# A nanobody against the ribonuclease P protein component

The target is the protein component of ribonuclease P, the enzyme that trims the 5′ leader from precursor tRNA.

Target sequence: MLKLKTKSEFLKVYNQGEKHFGYFQLIYFKKNNLNENRLGVVASKKTGNAVCRNKLKRLFRENFRKQDENLKQGYDIVFIAKKNAGEQFKTLSLSMIEKDSVKIFKRAKMFL

Starting nanobody (VHH): QVQLQESGGGLVQPGGSLRLSCAASGFTLSENNMYWVRQAPEKGLEWVSTIISIIDTIYYKDSVKGRFTVSRDNAKNTLYLQMNSLKPEDAAQYYCAKDAPGSRRGGIEYLSRGQGTQVTVSS

Computed backbone of the complex, before any changes:
């Protein structure tokens, strides 16, 4: 699983990427120059404490891992937790994140 | 109605300072990504700063980092650009901007901008 690592990589996605809002998450898609997707996961202190943020990031990574083979390749994809996800993090499941992201992937025409 | 009104431009000497204001109406500034962009005569639109509101993170163009500071007053729904150590190459029409309504397209040319405010730097 390839990951975005630098502030510059994230900035390019924020400035140049397509953005789509779900109920729990915001997802950016930006074409890259690779043959693979790269993952970014973000949960800020505005979303919740460290326990909350770590859970949300884990759910985003698991969701991406599950879905990546069904997605178009060559994109930088950034998942950002919304306040709603932080407010409900104790009951938030992978299935809930997945359903939210599938609506986005369909809207963005990201499925193969 | 979404509106952005820039102000605070003017004439300063090299090394001087200006504070630009961007009054926003028709949307909540703290819930939207915001941008500062600028355009010098006969040049294309140039990115200056991006504010990713959902994560409260601010990015700057390398050439202005350390000299320019973005801030917000959420009670006044106003964005600011504090510009210090101004150089002749900073002279431009400055705009604040947001993502256009209903648009998911990336790139600064697709942003919704205000009228702009002129910054002139000369001795």
């Amino acid at each position: 699983m390839l990951k975005l690592k630098t502030k510059s990589e994230f900035l390019k996605v924020y400035n140049q990427g397509e953005k789509h809002f779900g109920y729990f998450q915001l997802i950016y898609f930006k074409k890259n120059n690779l043959n693979e997707n790269r993952l970014g996961v973000v949960a800020s202190k505005k979303t919740g404490n460290a326990v909350c943020r770590n859970k949300l990031k884990r759910l985003f990574r698991e969701n991406f891992r599950k879905q990546d083979e069904n997605l178009k390749q060559g994109y930088d994809i950034v998942f950002i937790a919304k306040k709603n996800a932080g407010e409900q993090f104790k009951t938030l499941s992978l299935s809930m994140i997945e359903k939210d992201s599938v609506k986005i992937f369909k809207r963005a025409k990201m499925f193969l | 109605q979404v509106q952005l009104q820039e102000s605070g431009g003017g004439l300063v000497q090299p090394g001087g300072s200006l504070r630009l204001s961007c009054a926003a109406s028709g949307f909540t500034l703290s819930e939207n990504n915001m941008y500062w962009v600028r355009q010098a005569p006969e040049k294309g639109l140039e990115w200056v700063s991006t504010i990713i509101s959902i994560i409260d993170t601010i990015y700057y163009k390398d050439s202005v980092k350390g000299r320019f500071t973005v801030s917000r007053d959420n009670a006044k729904n106003t964005l600011y650009l504090q510009m210090n150590s101004l150089k002749p190459e900073d002279a431009a029409q400055y705009y604040c901007a947001k993502d256009a309504p209903g648009s998911r397209r990336g790139g600064i040319e697709y942003l919704s901008r205000g009228q702009g405010t002129q910054v002139t730097v000369s001795s």

Numbering runs sequentially along each chain, without an antibody scheme. The target site combines a largely hydrophobic surface (Leu11, Tyr14, Leu26, Val42, Ile80) with a polar stretch from Asn15 to His20. The starting nanobody covers the first mainly with CDR2 and meets the second with CDR3, while Asn33 in CDR1 hydrogen-bonds to target Tyr28. All structures and outcomes here are computed predictions, unverified by experiment.

Each candidate is built on the template, meaning the best design so far.

## 1. I52F and I55M

If I52F and I55M are made, binding is predicted to be far poorer. In CDR2, Phe52 lies against target Tyr14 as isoleucine did, and Met55 keeps target Tyr14, Val42 and Ser44 while adding Ile80. However, binder Asn33 loses its bond to Tyr28, and binder Lys65 approaches the like-charged target Lys7. The larger side chains may shift how the nanobody sits. The starting design remains the template.

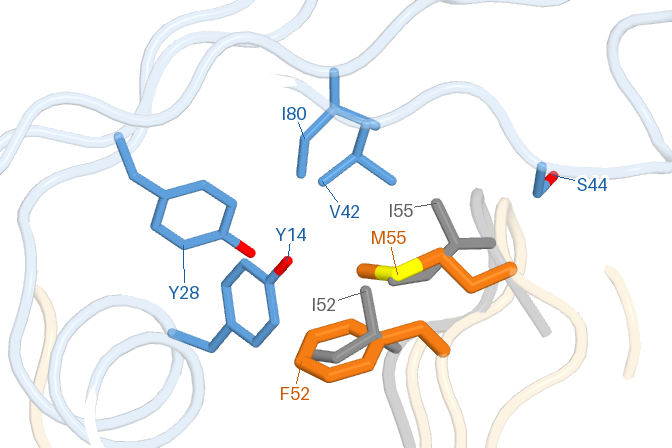
I55M and I52F, with old side chains gray, new ones orange, and target Tyr14, Tyr28, Val42, Ser44 and Ile80 blue. Dashes in these pictures mark polar contacts in a single prediction; the text counts only contacts that most of the models share.

## 2. D99E and G106P

My prediction is that D99E with G106P greatly weakens binding. In CDR3, Glu99 retains the salt bridge to target Lys19 but no longer packs against it. Pro106 gives up glycine's faint contact with target Asn15 to Gly17. Binder Arg105 settles against Gln16 and Gly17 while Arg104 leaves target His20, which suggests an unfavorable rearrangement of the loop. Neither change is kept.

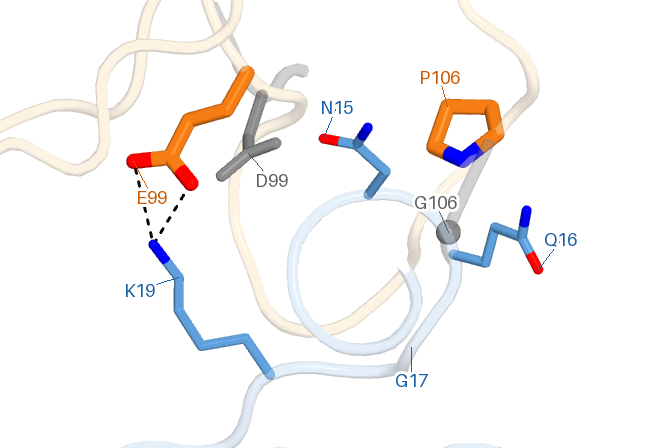
D99E and G106P beside target Asn15, Gln16, Gly17 and Lys19.

## 3. N33D and R105Y

The modelled interface with N33D and R105Y is far worse than the template's. In the template, binder Asn33 bonds to target Tyr28, and Arg105 in CDR3 only grazes Gly17 and Lys19. The candidate cannot be placed reliably on the target, so there are no new contacts to explain the loss. Both changes are dropped.

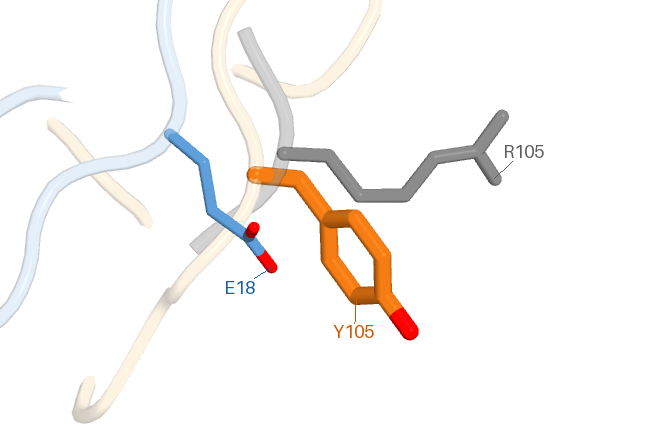
R105Y shown with target Glu18.

## 4. R105T and G106P

With R105T and G106P, binding is expected to be poorer. Thr105 makes more contact than arginine did, resting on target Asn15 and bonding to the Gly17 backbone, while Pro106 just brushes Asn15. Binder Gly102 and Ser103 gain backbone bonds to Lys19, but Arg104 again leaves His20. Both Pro106 candidates share that loss, so proline may redirect the loop. The template stays as it is.

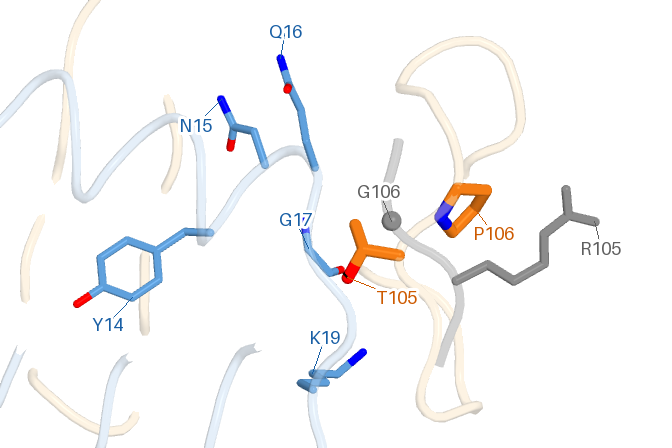
R105T and G106P along target Tyr14 to Gly17 and Lys19.

## 5. T57R and Y59F

I expect T57R with Y59F to strengthen binding. In CDR2, Phe59 sheds a hydroxyl and keeps its ring against target Leu11 and Tyr14. Thr57 had no lasting contact, and Arg57 brings a positive charge near target Lys7, normally a drawback. These contacts do not explain the gain. Both changes enter the template.

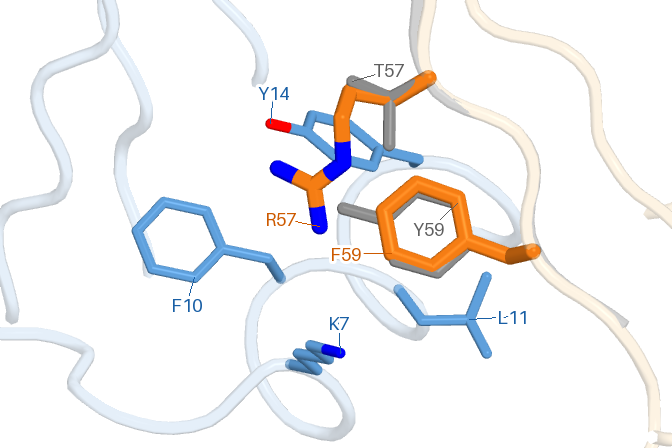
Y59F and T57R near target Lys7, Phe10, Leu11 and Tyr14.

## 6. I55L and G106T

For I55L with G106T, the predicted interface is better than the template's. Leu55 keeps target Tyr14 and Val42 and trades polar Ser44 for hydrophobic Ile80. Where glycine hardly engaged, Thr106 hydrogen-bonds to the backbone of target Tyr14, Gln16 and Gly17, pairs its own backbone with Gly17, and leans on Lys19. Framework Trp47 loses contact with target Asn15.

A short hydroxyl side chain suits exposed backbone and plausibly anchors CDR3, though Leu55 may share the credit. Both changes carry forward.

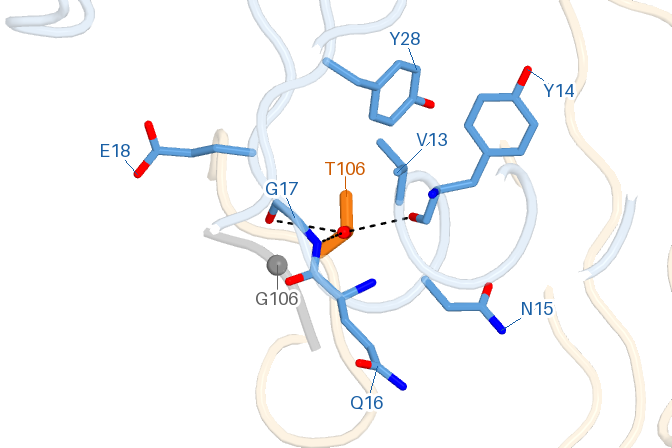
G106T with target Val13 to Glu18 and Tyr28.

## 7. F59L and T106N

If F59L and T106N are introduced, predicted binding is much poorer. No dependable bound arrangement emerges. Leu59 removes the ring that lay on target Leu11 and Tyr14, and Asn106 puts a longer amide in place of the hydroxyl beside the target backbone. Either could be responsible, and neither is kept.

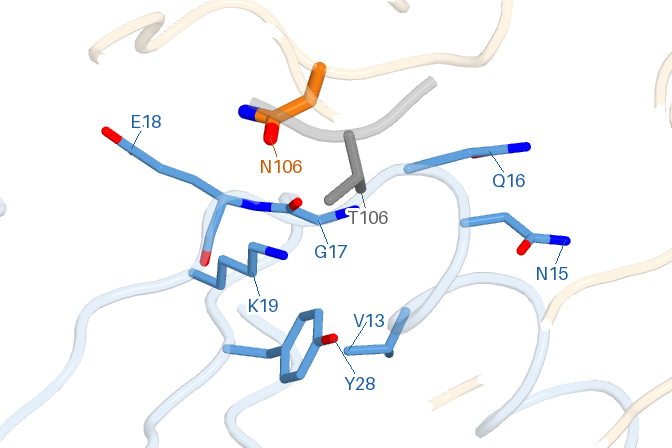
T106N with target Val13, Asn15 to Lys19, and Tyr28.

## 8. F59S and D99T

My expectation is that F59S with D99T sharply weakens binding. The nanobody's position becomes uncertain, leaving only the old contacts to reason from. Serine is probably too small and polar to cover target Leu11 and Tyr14, and neutral threonine cannot replace the salt bridge from binder Asp99 to Lys19. The template is unchanged.

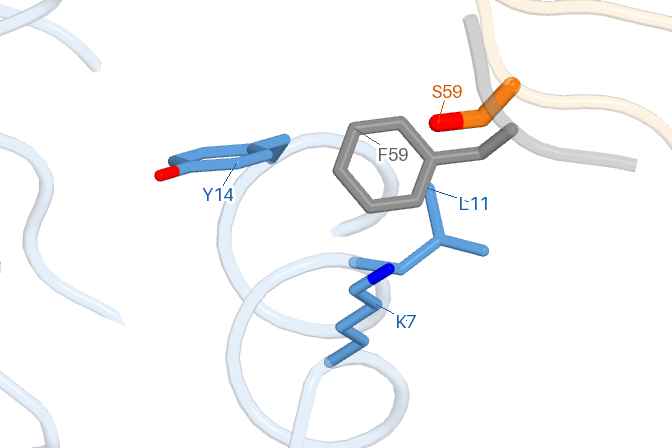
F59S beside target Lys7, Leu11 and Tyr14.

## 9. R104Y and G107K

The computed interface for R104Y with G107K is far worse than the template's. Tyr104 keeps the backbone bond to target Lys19 and the contact with His20, adds Glu18, and removes a like charge near target Arg107. Binder Lys107, however, loses glycine's backbone bond to target Asn15, and Thr106 loses its bond to Gln16. This part of CDR3 may need glycine's small size or flexibility, although the pair does not isolate that effect. Both changes are discarded.

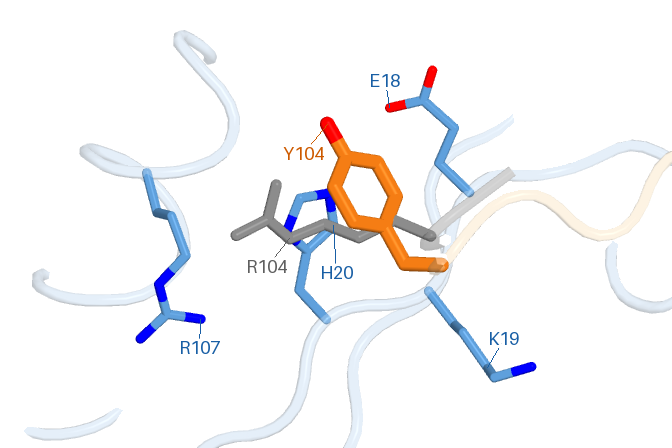
R104Y among target Glu18, Lys19, His20 and Arg107.

## 10. L55F and D56I

With L55F and D56I in place, binding is expected to be far poorer. The model finds no convincing complex. Phenylalanine may be too bulky where Leu55 fits against target Tyr14, Val42 and Ile80, and Ile56 removes an acidic side chain that lay against target Lys46. The template stands.

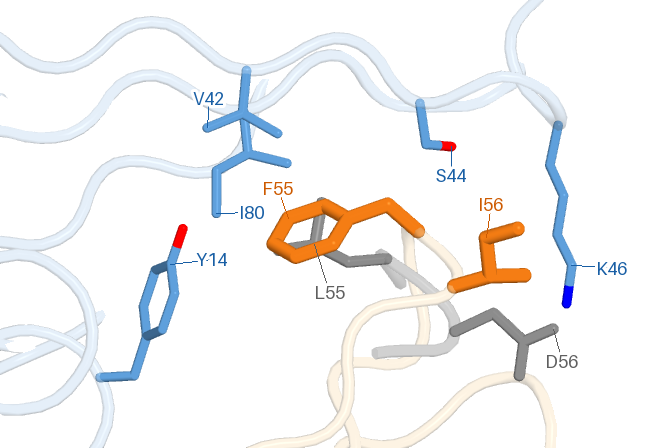
L55F and D56I with target Tyr14, Val42, Ser44, Lys46 and Ile80.

## 11. F59I and R104I

I predict that F59I with R104I weakens binding greatly. Ile59 still touches target Leu11 and Tyr14. Ile104 keeps the Lys19 backbone bond and the His20 contact while adding Glu18, and binder Trp47 regains Asn15. The contacts offer no clear reason for the drop, though a branched side chain at 59 may pack less well than a flat ring. Neither change is retained.

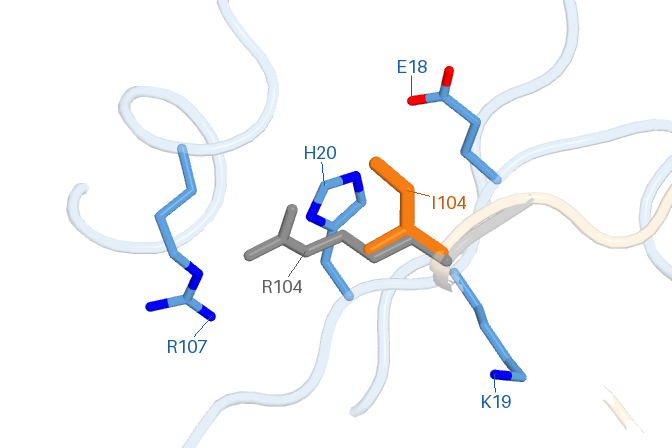
R104I among target Glu18, Lys19, His20 and Arg107.

## 12. F59Y and A100R

The interface with F59Y and A100R is predicted to be better than the template's. The restored Tyr59 reaches target Lys7 as well as Leu11 and Tyr14, and binder Arg57 no longer sits close to Lys7, which may ease repulsion. Arg100 in CDR3, like alanine before it, makes no persistent contact, but an indirect contribution remains possible. This candidate becomes the template.

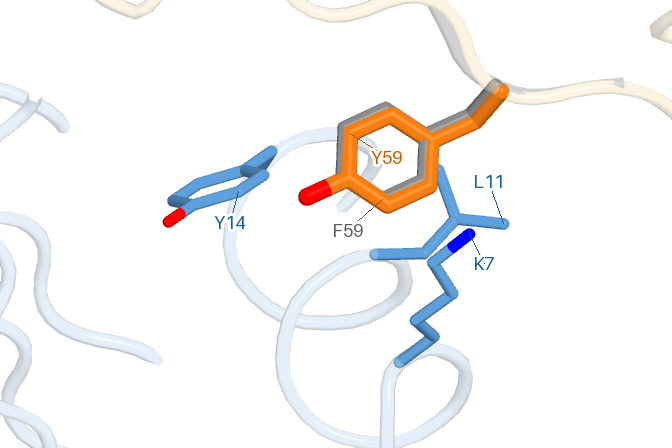
F59Y beside target Lys7, Leu11 and Tyr14.

## 13. Y59V and R105Y

If Y59V and R105Y are made, modelled binding is far poorer. The candidate has no trustworthy placement. Valine probably cannot span target Lys7, Leu11 and Tyr14 as the ring does. In the current template, binder Arg105 also forms a salt bridge with target Glu18, which tyrosine cannot supply. Both changes are set aside.

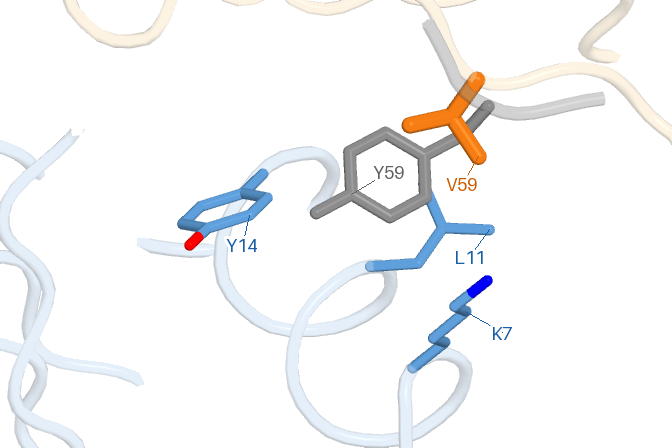
Y59V beside target Lys7, Leu11 and Tyr14.

## 14. L55I and R105Y

My prediction is that L55I with R105Y markedly weakens binding. Ile55 keeps target Val42 and picks up Ser44 but loses Tyr14 and Ile80. Tyr105 loses the Glu18 salt bridge and finds no stable partner. Binder Arg104 takes over Glu18, giving up its bond to His20 and its contact with target Arg107. Thinner hydrophobic packing and a reorganized CDR3 could both contribute. The template holds.

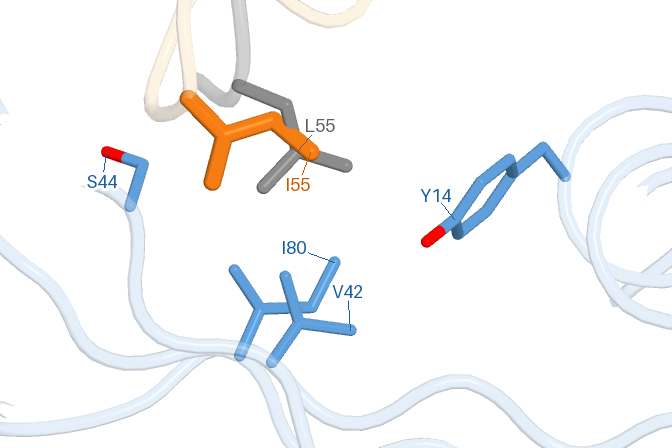
L55I with target Tyr14, Val42, Ser44 and Ile80.

## 15. L55I and R104P

For L55I with R104P, the computed interface is about equal to the template's. Ile55 trades target Ile80 for Ser44 but this time keeps Tyr14. Pro104 lies against target Glu18 and His20 and preserves the backbone bond to Lys19. Losing arginine's hydrogen bond to His20 may be offset by removing its charge near target Arg107.

Since Ile55 is tolerated here, R105Y looks the likelier problem in candidate 14. Neither change is adopted.

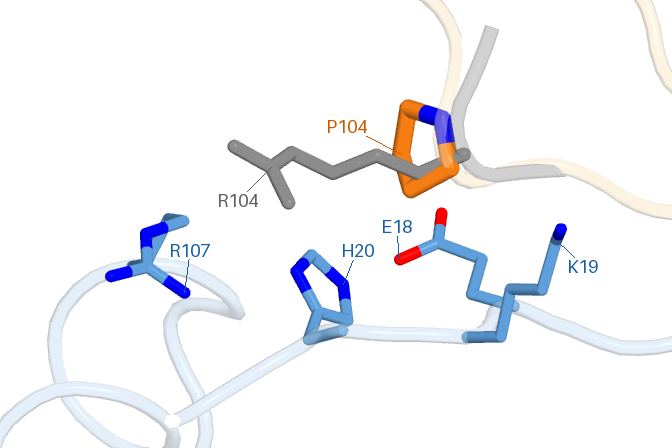
R104P among target Glu18, Lys19, His20 and Arg107.

## 16. R104A and T106R

With R104A and T106R, binding is predicted to be much poorer. Ala104 makes only a backbone bond to target Glu18, losing Lys19, His20 and Arg107. Arg106 keeps none of threonine's hydrogen bonds, perhaps because it is too long to sit against the target backbone. The backbone bonds from binder Gly107 to Asn15 and from binder Ser53 to Lys46 also disappear. The template is retained.

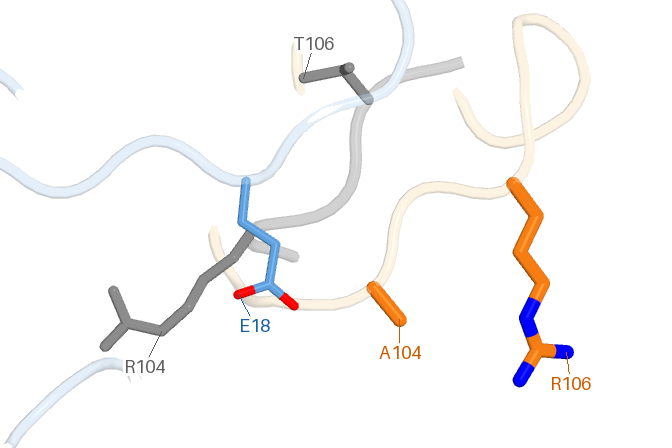
T106R and R104A near target Glu18, with the old binder laid onto the new pose.

## 17. N33V and R105Y

I expect N33V with R105Y to weaken binding severely. No reliable complex is predicted. Valine's side chain cannot hydrogen-bond to target Tyr28, and tyrosine lacks the charge that pairs with target Glu18, so either loss could matter. Neither change is kept.

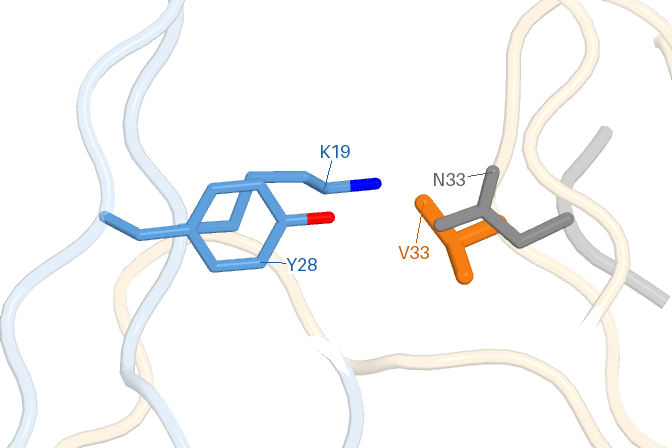
N33V near target Lys19 and Tyr28.

## The resulting design

Candidate 12 is the best overall and is predicted to bind far better than the start. It carries I55L, T57R, A100R and G106T, with position 59 back at its original tyrosine.

Final sequence: QVQLQESGGGLVQPGGSLRLSCAASGFTLSENNMYWVRQAPEKGLEWVSTIISILDRIYYKDSVKGRFTVSRDNAKNTLYLQMNSLKPEDAAQYYCAKDRPGSRRTGIEYLSRGQGTQVTVSS

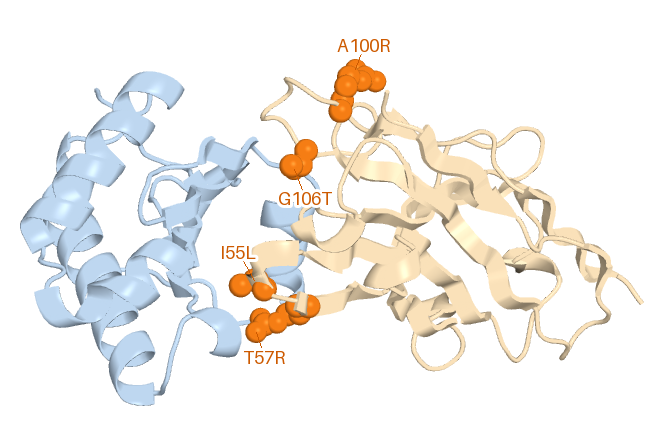
The final complex, with the target pale blue, the binder pale orange, and side chains that differ from the start as orange spheres.

## What this target wants from a binder

Changes always come in pairs here, so preferences at single positions are inferences.

In CDR2, the predictions favor aliphatic side chains on the hydrophobic surface: Ile52 on target Tyr14, Ile54 on Leu26 and Ile80, and leucine or isoleucine at 55 by Val42. Position 59 favors an aromatic ring, tyrosine or phenylalanine, over target Leu11 and Tyr14.

In CDR3, they favor close hydrogen bonding to the target backbone, through a small hydroxyl-bearing threonine at 106, glycine at 107 and the backbone of 104, where proline can stand in for arginine. Binder Asp99 and Arg105 supply opposite charges to target Lys19 and Glu18. Elsewhere, binder Asn33 and Thr50 provide polar partners for target Tyr28 and Asn15, and Asp56 lies against target Lys46.

The predictions argue against removing the ring at 59, placing phenylalanine at 52 or 55, using proline, asparagine or arginine at 106, or putting lysine at 107. Every candidate with tyrosine at 105 also fares far worse. Extra contacts alone are no guarantee: the favored designs add to the interface while keeping its main ring packing and hydrogen bonds in place.